Designing a minibinder against a bacterial dehydratase

This site poses a problem of mixed chemistry. Arginines and acidic residues lie among prolines and aromatic rings, so a binder has to cover greasy surface without stranding charges away from water. The target is a bacterial dehydratase, and the binder is a 94-residue miniprotein that faces it with a beta sheet.

Target sequence: MCKPGRKGKKVKSFSSPDELLSERGSHLGYSRWIEIDQNRIDLFAEATGDSQWIHVDPQKASEGPFGMTIAHGYLTLSLTNHLLPEIFHVEGISMGINYGTDRVRFPSPVTVGSSVRLGAELLDVTEIEGGVQTVIRLTVEIEGGERPACVVDSLSRFIW

Starting binder sequence: LKRSGNGLNHLRLELKKGNASAIGWIKKEGDKYEVIVWISSFSENGEVEVALYAHVILDSPDEVLEFFRDLARKYPVMREIFEEVVREVKRARQ

Computed backbone of the complex, before any changes:
Amino acid sequence: MCKPGRKGKKVKSFSSPDELLSERGSHLGYSRWIEIDQNRIDLFAEATGDSQWIHVDPQKASEGPFGMTIAHGYLTLSLTNHLLPEIFHVEGISMGINYGTDRVRFPSPVTVGSSVRLGAELLDVTEIEGGVQTVIRLTVEIEGGERPACVVDSLSRFIW
Amino acid sequence: LKRSGNGLNHLRLELKKGNASAIGWIKKEGDKYEVIVWISSFSENGEVEVALYAHVILDSPDEVLEFFRDLARKYPVMREIFEEVVREVKRARQ
């Protein structure tokens, strides 16, 4: 849950297409920090079949290029849906559609035990029939790191 | 750049130049060479220009050299880092 001693941040709320359009270009905020432990990495490896030693063999990884096991890049991407509701939500919609992504990049590995958080920037909002389409740049930051774990331009549609 | 072990038996890579970074290793495993590298580069504006993870098994030191020369050709913004890797591989062969 939340780390000890921290209050939750206010989640941004949008209740109309016009509110999203007016916020075009703004940064929407950040999620909490979440620790990526070995158990989470192992579960992801089992679920996807990606059991490369850099992810799942702590003994071999301790002597490897990263000094310990690392999370899969796709695990960091997958966490964005878990964390995004902590940043904003859209009220009153009949449908929220995960329309996909444009670019996904994984600039930095995430070593086991690291904490990550999600940041969201509303790059673009365009009108469509019945609602809007958004382009949101999602950045998975690593606590104490200089470079993010993942940068993705996520496309969503919100229909009223 | 940090080295570990003798020559190409174990060469650890940790290179930073400006907004570009490469982390990884080249390790001889039997008659093969395992190359693991994670690279990234950002523009002056903070945009991700390059982000790549590679894990390959190569048959010879010449293939290791060509692998990094190919990366230098494919990713010009990272050329200086990959050319430094090539120089380090050449040194480690001697």

All structures and binding outcomes here are predictions from modelled complexes, with nothing measured. Each trial makes replacements in the binder and is compared with the current lead, the best design up to that point, which is initially the starting sequence.

Trial 1 changes isoleucine 36 to tryptophan, phenylalanine 42 to tyrosine and alanine 51 to glutamate, and is predicted to loosen binding greatly. In the lead, Ile36 rests against the target's Trp53, Pro65 and Phe66, Phe42 against its Pro107, Arg147 and Pro148, and Ala51 against its Arg105. The variant has no reliable docked arrangement. Crowding at position 36 is plausible, but the three effects cannot be separated.

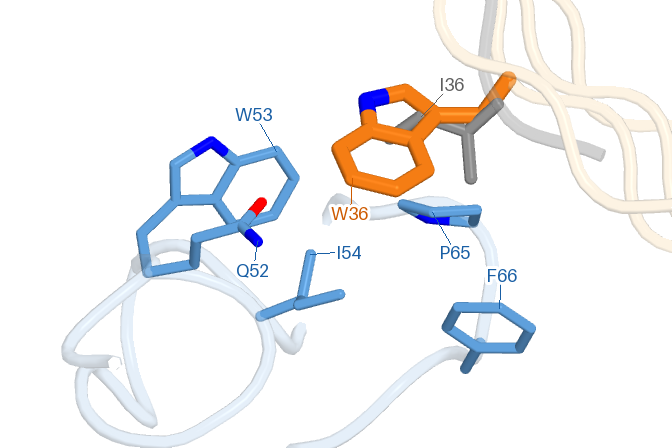
Isoleucine 36 to tryptophan near the target's Trp53, Pro65 and Phe66, with the old side chain gray, the new one orange and target residues blue. Here and below, any dashes link polar atoms that lie close in one sampled model; the text follows the consensus of the predictions, so the two can differ.

Trial 2, with tryptophan 25 to valine, tryptophan 38 to isoleucine and valine 48 to aspartate, is a large predicted step back. Trp25 had covered the target's Trp53 and Glu63 to Pro65. Trp38 had lain against the target's Phe66, Ile70 and Phe106 to Pro109, with hydrogen bonds to the backbone there. No convincing complex remains, perhaps because small branched side chains replace neither the area nor the ring NH of tryptophan, while aspartate puts charge where Val48 met the target's Pro107 and Val151.

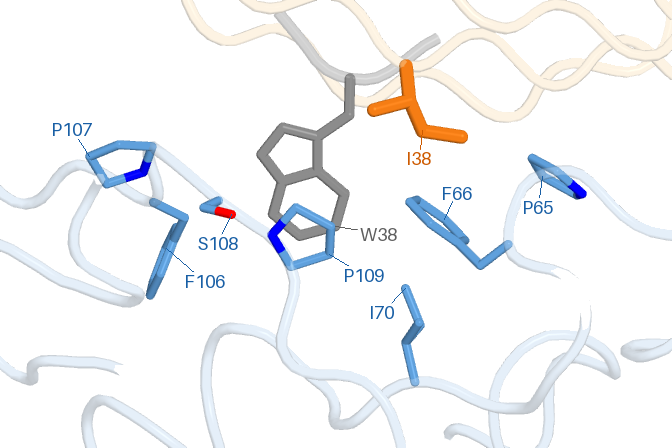
Tryptophan 38 to isoleucine beside the target's Phe66, Ile70 and Phe106 to Pro109.

Trial 3 tests valine 48 to tryptophan and glutamate 49 to tryptophan, and predicted binding improves. Val48 had touched the target's Arg105, Pro107 and Val151, while Glu49 had no stable partner. Trp48 now spreads across the target's Arg103 to Arg105, Arg137 and Val151 to Asp153. Trp49 makes a backbone hydrogen bond with the target's Arg105 and takes over the Pro107, Arg147 and Pro148 patch from the binder's Phe42. Flat rings stack well on arginine and proline, which probably explains the gain. Both replacements are carried forward.

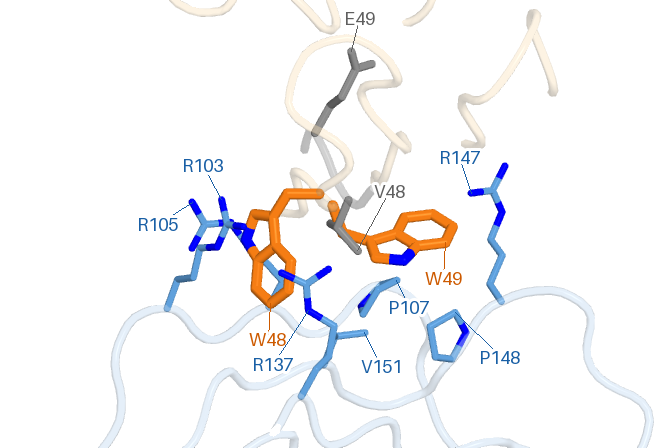
Valine 48 to tryptophan and glutamate 49 to tryptophan among the target's Arg103, Arg105, Pro107, Arg147 and Val151.

With tryptophan 48 to valine and arginine 91 to lysine in trial 4, the modelled complex seems far more loosely bound. Arg91 sits in a binder helix with no lasting target contact, so suspicion falls on losing the ring that spanned the target's Arg103, Arg105 and Val151. The variant cannot be placed with confidence, leaving that an inference.

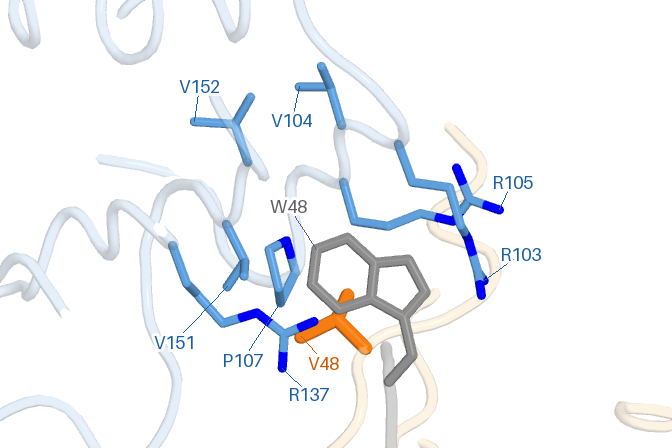
Tryptophan 48 to valine near the target's Arg103, Arg105, Arg137 and Val151.

Trial 5 introduces tryptophan 25 to arginine and tryptophan 48 to aspartate, which sharply weaken predicted binding. Rings disappear from two separate patches, one around the target's Trp53 and Pro65 and one around its Arg105 and Val151. Each new charge could in principle find an opposite one, at the target's Glu63 or among its arginines, yet no dependable complex forms.

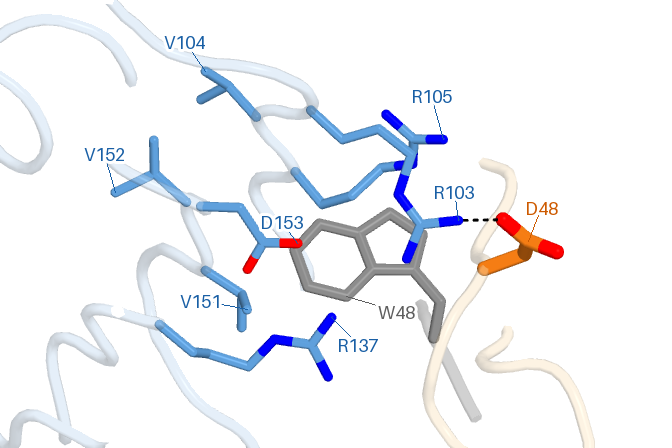
Tryptophan 48 to aspartate near the target's Arg103, Arg105, Val151 and Asp153.

Trial 6, glutamate 47 to isoleucine with tryptophan 48 to aspartate, falls far behind the current lead in predicted binding. Glu47 only grazed the target's Arg137, so the broad Trp48 contact is the likelier loss. The docking is too uncertain to read, but aspartate offers little surface and may be repelled by the target's Asp153.

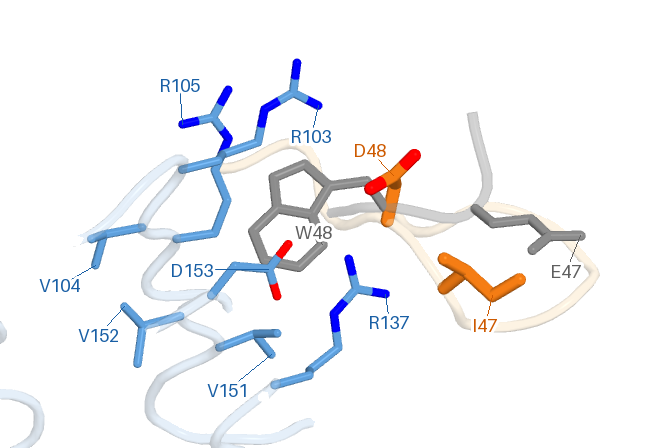
Glutamate 47 to isoleucine and tryptophan 48 to aspartate near the target's Arg105, Arg137 and Asp153.

For tryptophan 38 to leucine and alanine 51 to tryptophan, in trial 7, computed binding worsens greatly and no trustworthy arrangement emerges. Leucine is hydrophobic, but its side chain cannot donate a hydrogen bond to the target's backbone at Phe106 and Pro107. Ala51 brushed that same stretch, where a large ring may not fit. Either replacement could be responsible.

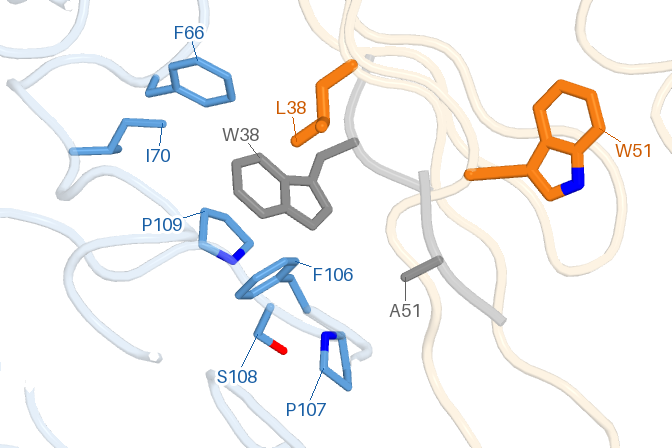
Tryptophan 38 to leucine and alanine 51 to tryptophan by the target's Phe66, Phe106 and Pro107.

With glycine 24 to lysine, glutamate 47 to serine and alanine 51 to leucine, trial 8 looks much more weakly bound in the prediction. The original residues only skimmed the target, at Pro65, Arg137 and Arg105 to Pro107 respectively, and the variant finds no settled position. Such light contacts do not explain the loss, although added bulk at 24 or 51 might disturb the sheet or its approach.

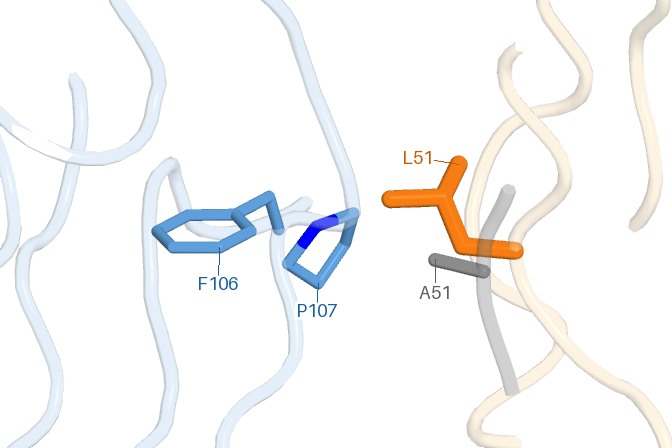
Alanine 51 to leucine next to the target's Phe106 and Pro107.

Trial 9 makes tryptophan 48 to valine, tryptophan 49 to glutamate and arginine 87 to lysine, and is expected to loosen binding. Val48 falls back to the target's Arg105, Pro107 and Val151, Glu49 finds no partner, and helix position 87 stays out of contact. The binder's Phe42 returns to its old patch, apparently without making up for the rings. This near reversal of trial 3 supports the value of the pair.

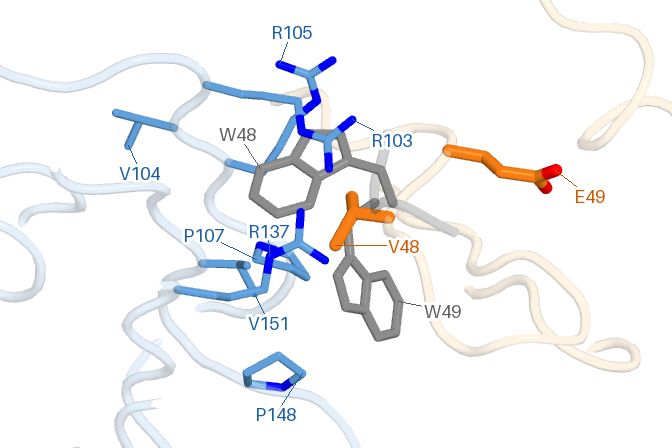
Tryptophan 48 to valine and tryptophan 49 to glutamate near the target's Arg103, Arg105, Pro107 and Val151.

Trial 10, isoleucine 36 to valine plus alanine 51 to tyrosine, is a severe predicted regression. Valine trims the side chain that met the target's Trp53, Pro65 and Phe66, while tyrosine adds bulk beside its Arg105 to Pro107. A gap at one position or crowding at the other is possible, but there is no credible complex to decide between them.

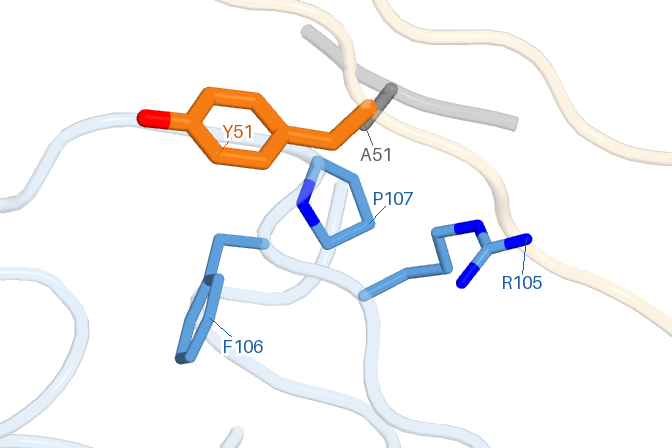
Alanine 51 to tyrosine, overlaid on the earlier design's pose, beside the target's Arg105, Phe106 and Pro107.

In trial 11 the replacements are glutamate 34 to tyrosine and valine 50 to aspartate, and modelled binding improves. Tyr34 gives up a faint contact with the target's Trp53, and Asp50 just brushes its Arg105, as valine did. Elsewhere, the binder's His10 and Trp25 gain hydrogen bonds to the backbone of the target's Glu63, while the salt bridge from binder Lys16 to target Glu146 is among the losses. Aspartate may suit the positive surroundings, but the local contacts do not account for the gain. Both replacements join the lead.

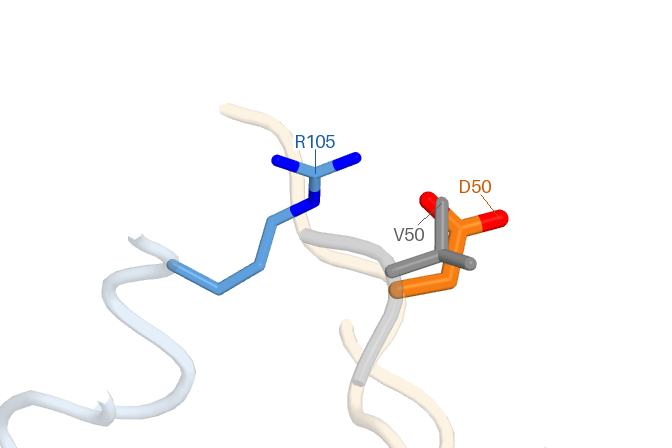
Valine 50 to aspartate near the target's Arg105.

With serine 21 to isoleucine and serine 41 to methionine in trial 12, the predicted complex seems looser. Position 21 still leans on the target's Arg147 and position 41 still grazes it, so the greasier side chains add little there. The binder's Tyr53 loses the target's Ile54, though its Ile23 and Trp38 gain contacts, and no clear cause stands out.

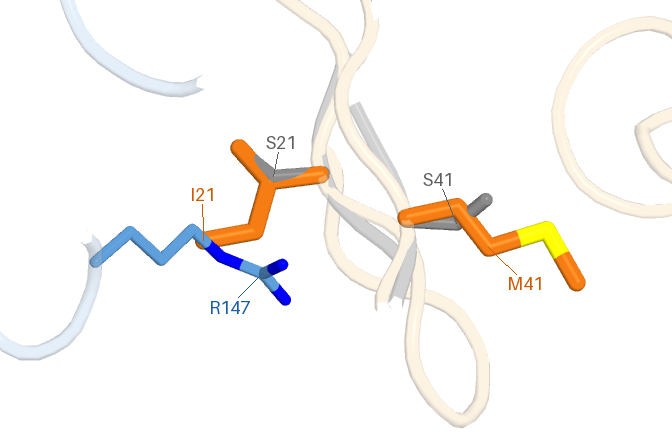
Serine 21 to isoleucine and serine 41 to methionine around the target's Arg147.

Trial 13 brings in alanine 20 to glycine, tryptophan 48 to asparagine and alanine 51 to isoleucine, which greatly weaken computed binding. Asn48 trades broad packing for a hydrogen bond to the target's Arg103. Gly20 loses a backbone hydrogen bond to the target's Arg147, and binder Trp38 loses its bond to target Pro107. Ile51 does settle against the target's Arg105 to Pro107, so a larger residue can fit there, but it evidently does not offset the losses.

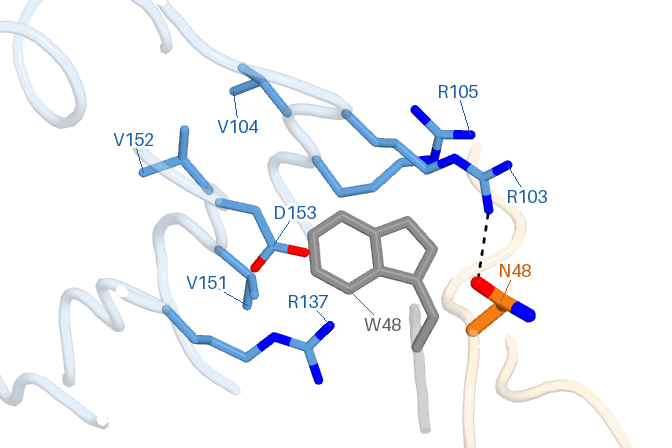
Tryptophan 48 to asparagine near the target's Arg103, Arg105 and Val151.

Trial 14, with tyrosine 34 to glutamate, serine 41 to glutamate and leucine 52 to glutamate, is a predicted improvement on the current lead. The restored Glu34 packs against the target's Trp53 and hydrogen bonds to it, where tyrosine had no steady contact. Position 41 still only grazes the target's Arg147, and position 52 stays clear. Binder Trp38 also gains packing and a backbone hydrogen bond at target Phe106. Added negative charge may complement this arginine-rich site, though no single replacement can take the credit. All three are kept.

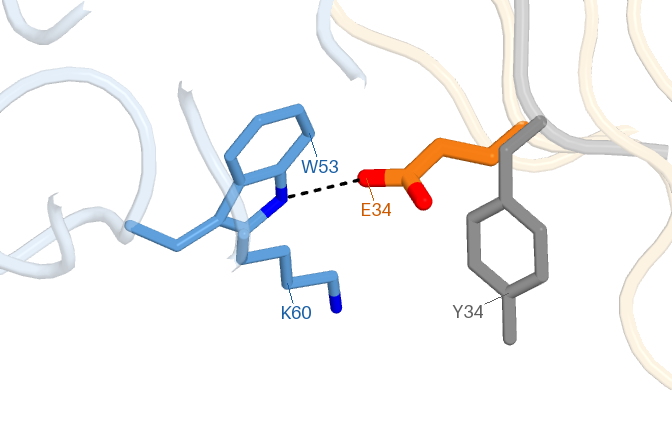
Tyrosine 34 to glutamate beside the target's Trp53 and Lys60.

For glutamate 41 to serine and tryptophan 48 to valine, in trial 15, expected binding worsens. Ser41 loses touch with the target's Arg147, and Val48 reaches only its Arg103. The binder's Ser21 and Ser40 also lose interactions with target Arg147, and Trp49 stops packing against target Arg105, suggesting that Trp48 may help seat its neighbours.

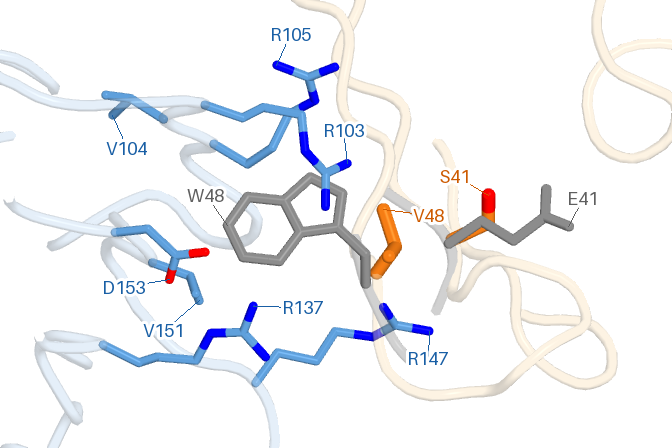
Tryptophan 48 to valine and glutamate 41 to serine near the target's Arg103, Arg105 and Arg147.

With tryptophan 48 to aspartate and tryptophan 49 to aspartate, trial 16 appears far less tightly bound in the model. Asp48 hardly reaches the target's Arg103. Asp49 keeps the backbone hydrogen bond to the target's Arg105 but none of the packing. Even among arginines, opposite charge seems a poor substitute for aromatic surface at these positions.

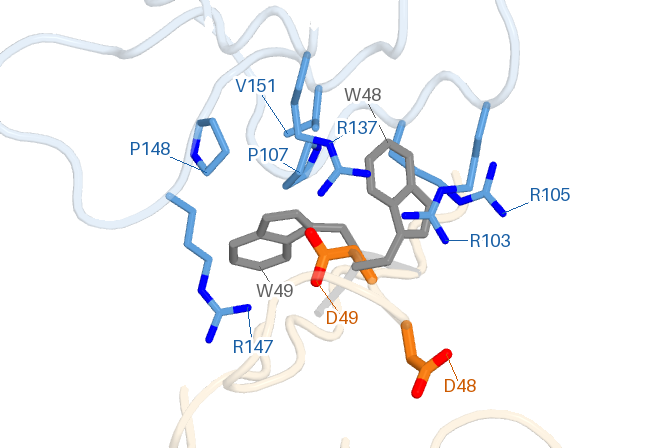
Tryptophan 48 to aspartate and tryptophan 49 to aspartate among the target's Arg103, Arg105, Pro107 and Arg147.

Trial 17 changes serine 4 to isoleucine and tryptophan 49 to glutamate, and is predicted to loosen binding. Position 4 has no stable target contact either way. Glu49 merely skims the target's Arg105, losing the backbone hydrogen bond and the packing on Pro107, Arg147, Pro148 and Val151. Since binder Trp48 is still present, Trp49 probably matters in its own right.

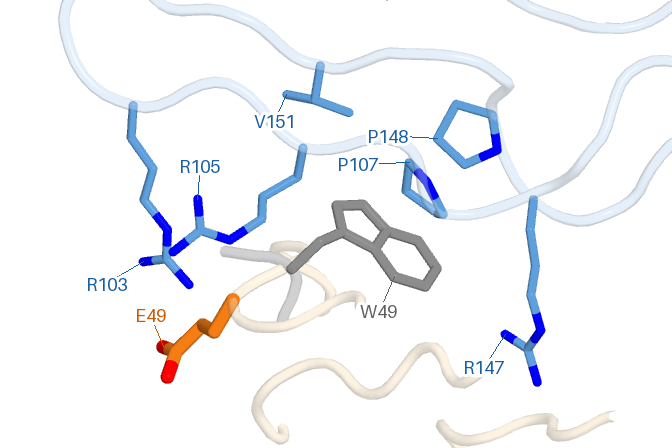
Tryptophan 49 to glutamate near the target's Arg105, Pro107, Pro148 and Val151.

The best design overall comes from trial 14, with a confidently modelled interface and far better predicted binding than the start. It differs from the start at Glu41, Trp48, Trp49, Asp50 and Glu52.

Final binder sequence: LKRSGNGLNHLRLELKKGNASAIGWIKKEGDKYEVIVWISEFSENGEWWDAEYAHVILDSPDEVLEFFRDLARKYPVMREIFEEVVREVKRARQ

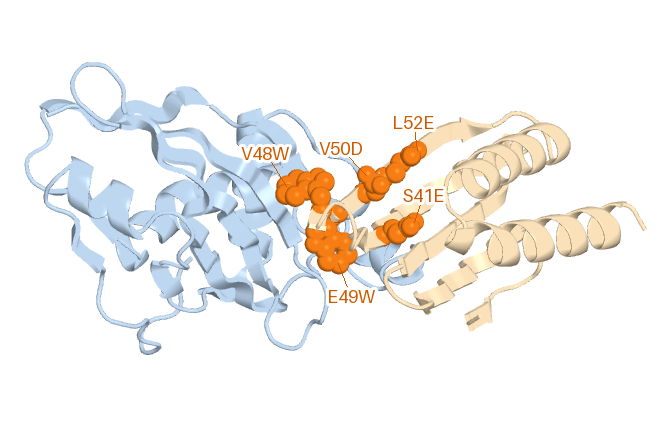
The whole final complex, with the target pale blue, the binder pale orange and side chains that differ from the start as orange spheres.

The predictions favor a sheet carrying broad aromatic side chains. The best supported are binder Trp48, over the target's Arg103, Arg105, Arg137 and Val151, and binder Trp49, over its Arg105, Pro107 and Pro148. Binder Trp38 supplies packing and hydrogen bonding at the target's Phe106 to Pro109 loop, while Trp25 and the medium-sized hydrophobic Ile36 cover the target's Trp53 and Pro65. These three are only ever replaced alongside other residues, so their individual importance is less certain.

Around that core, the predictions favor polar partners, such as binder Glu34 for target Trp53 and binder Ser40 for target Pro107 and Arg147, and they accommodate acids at binder positions 41, 50 and 52. They argue against small or acidic residues in place of the tryptophans at 48 and 49, and against shrinking those at 25 and 38. Alanine remains the cautious choice at 51, since every larger residue tried there is part of a design predicted to bind much more weakly.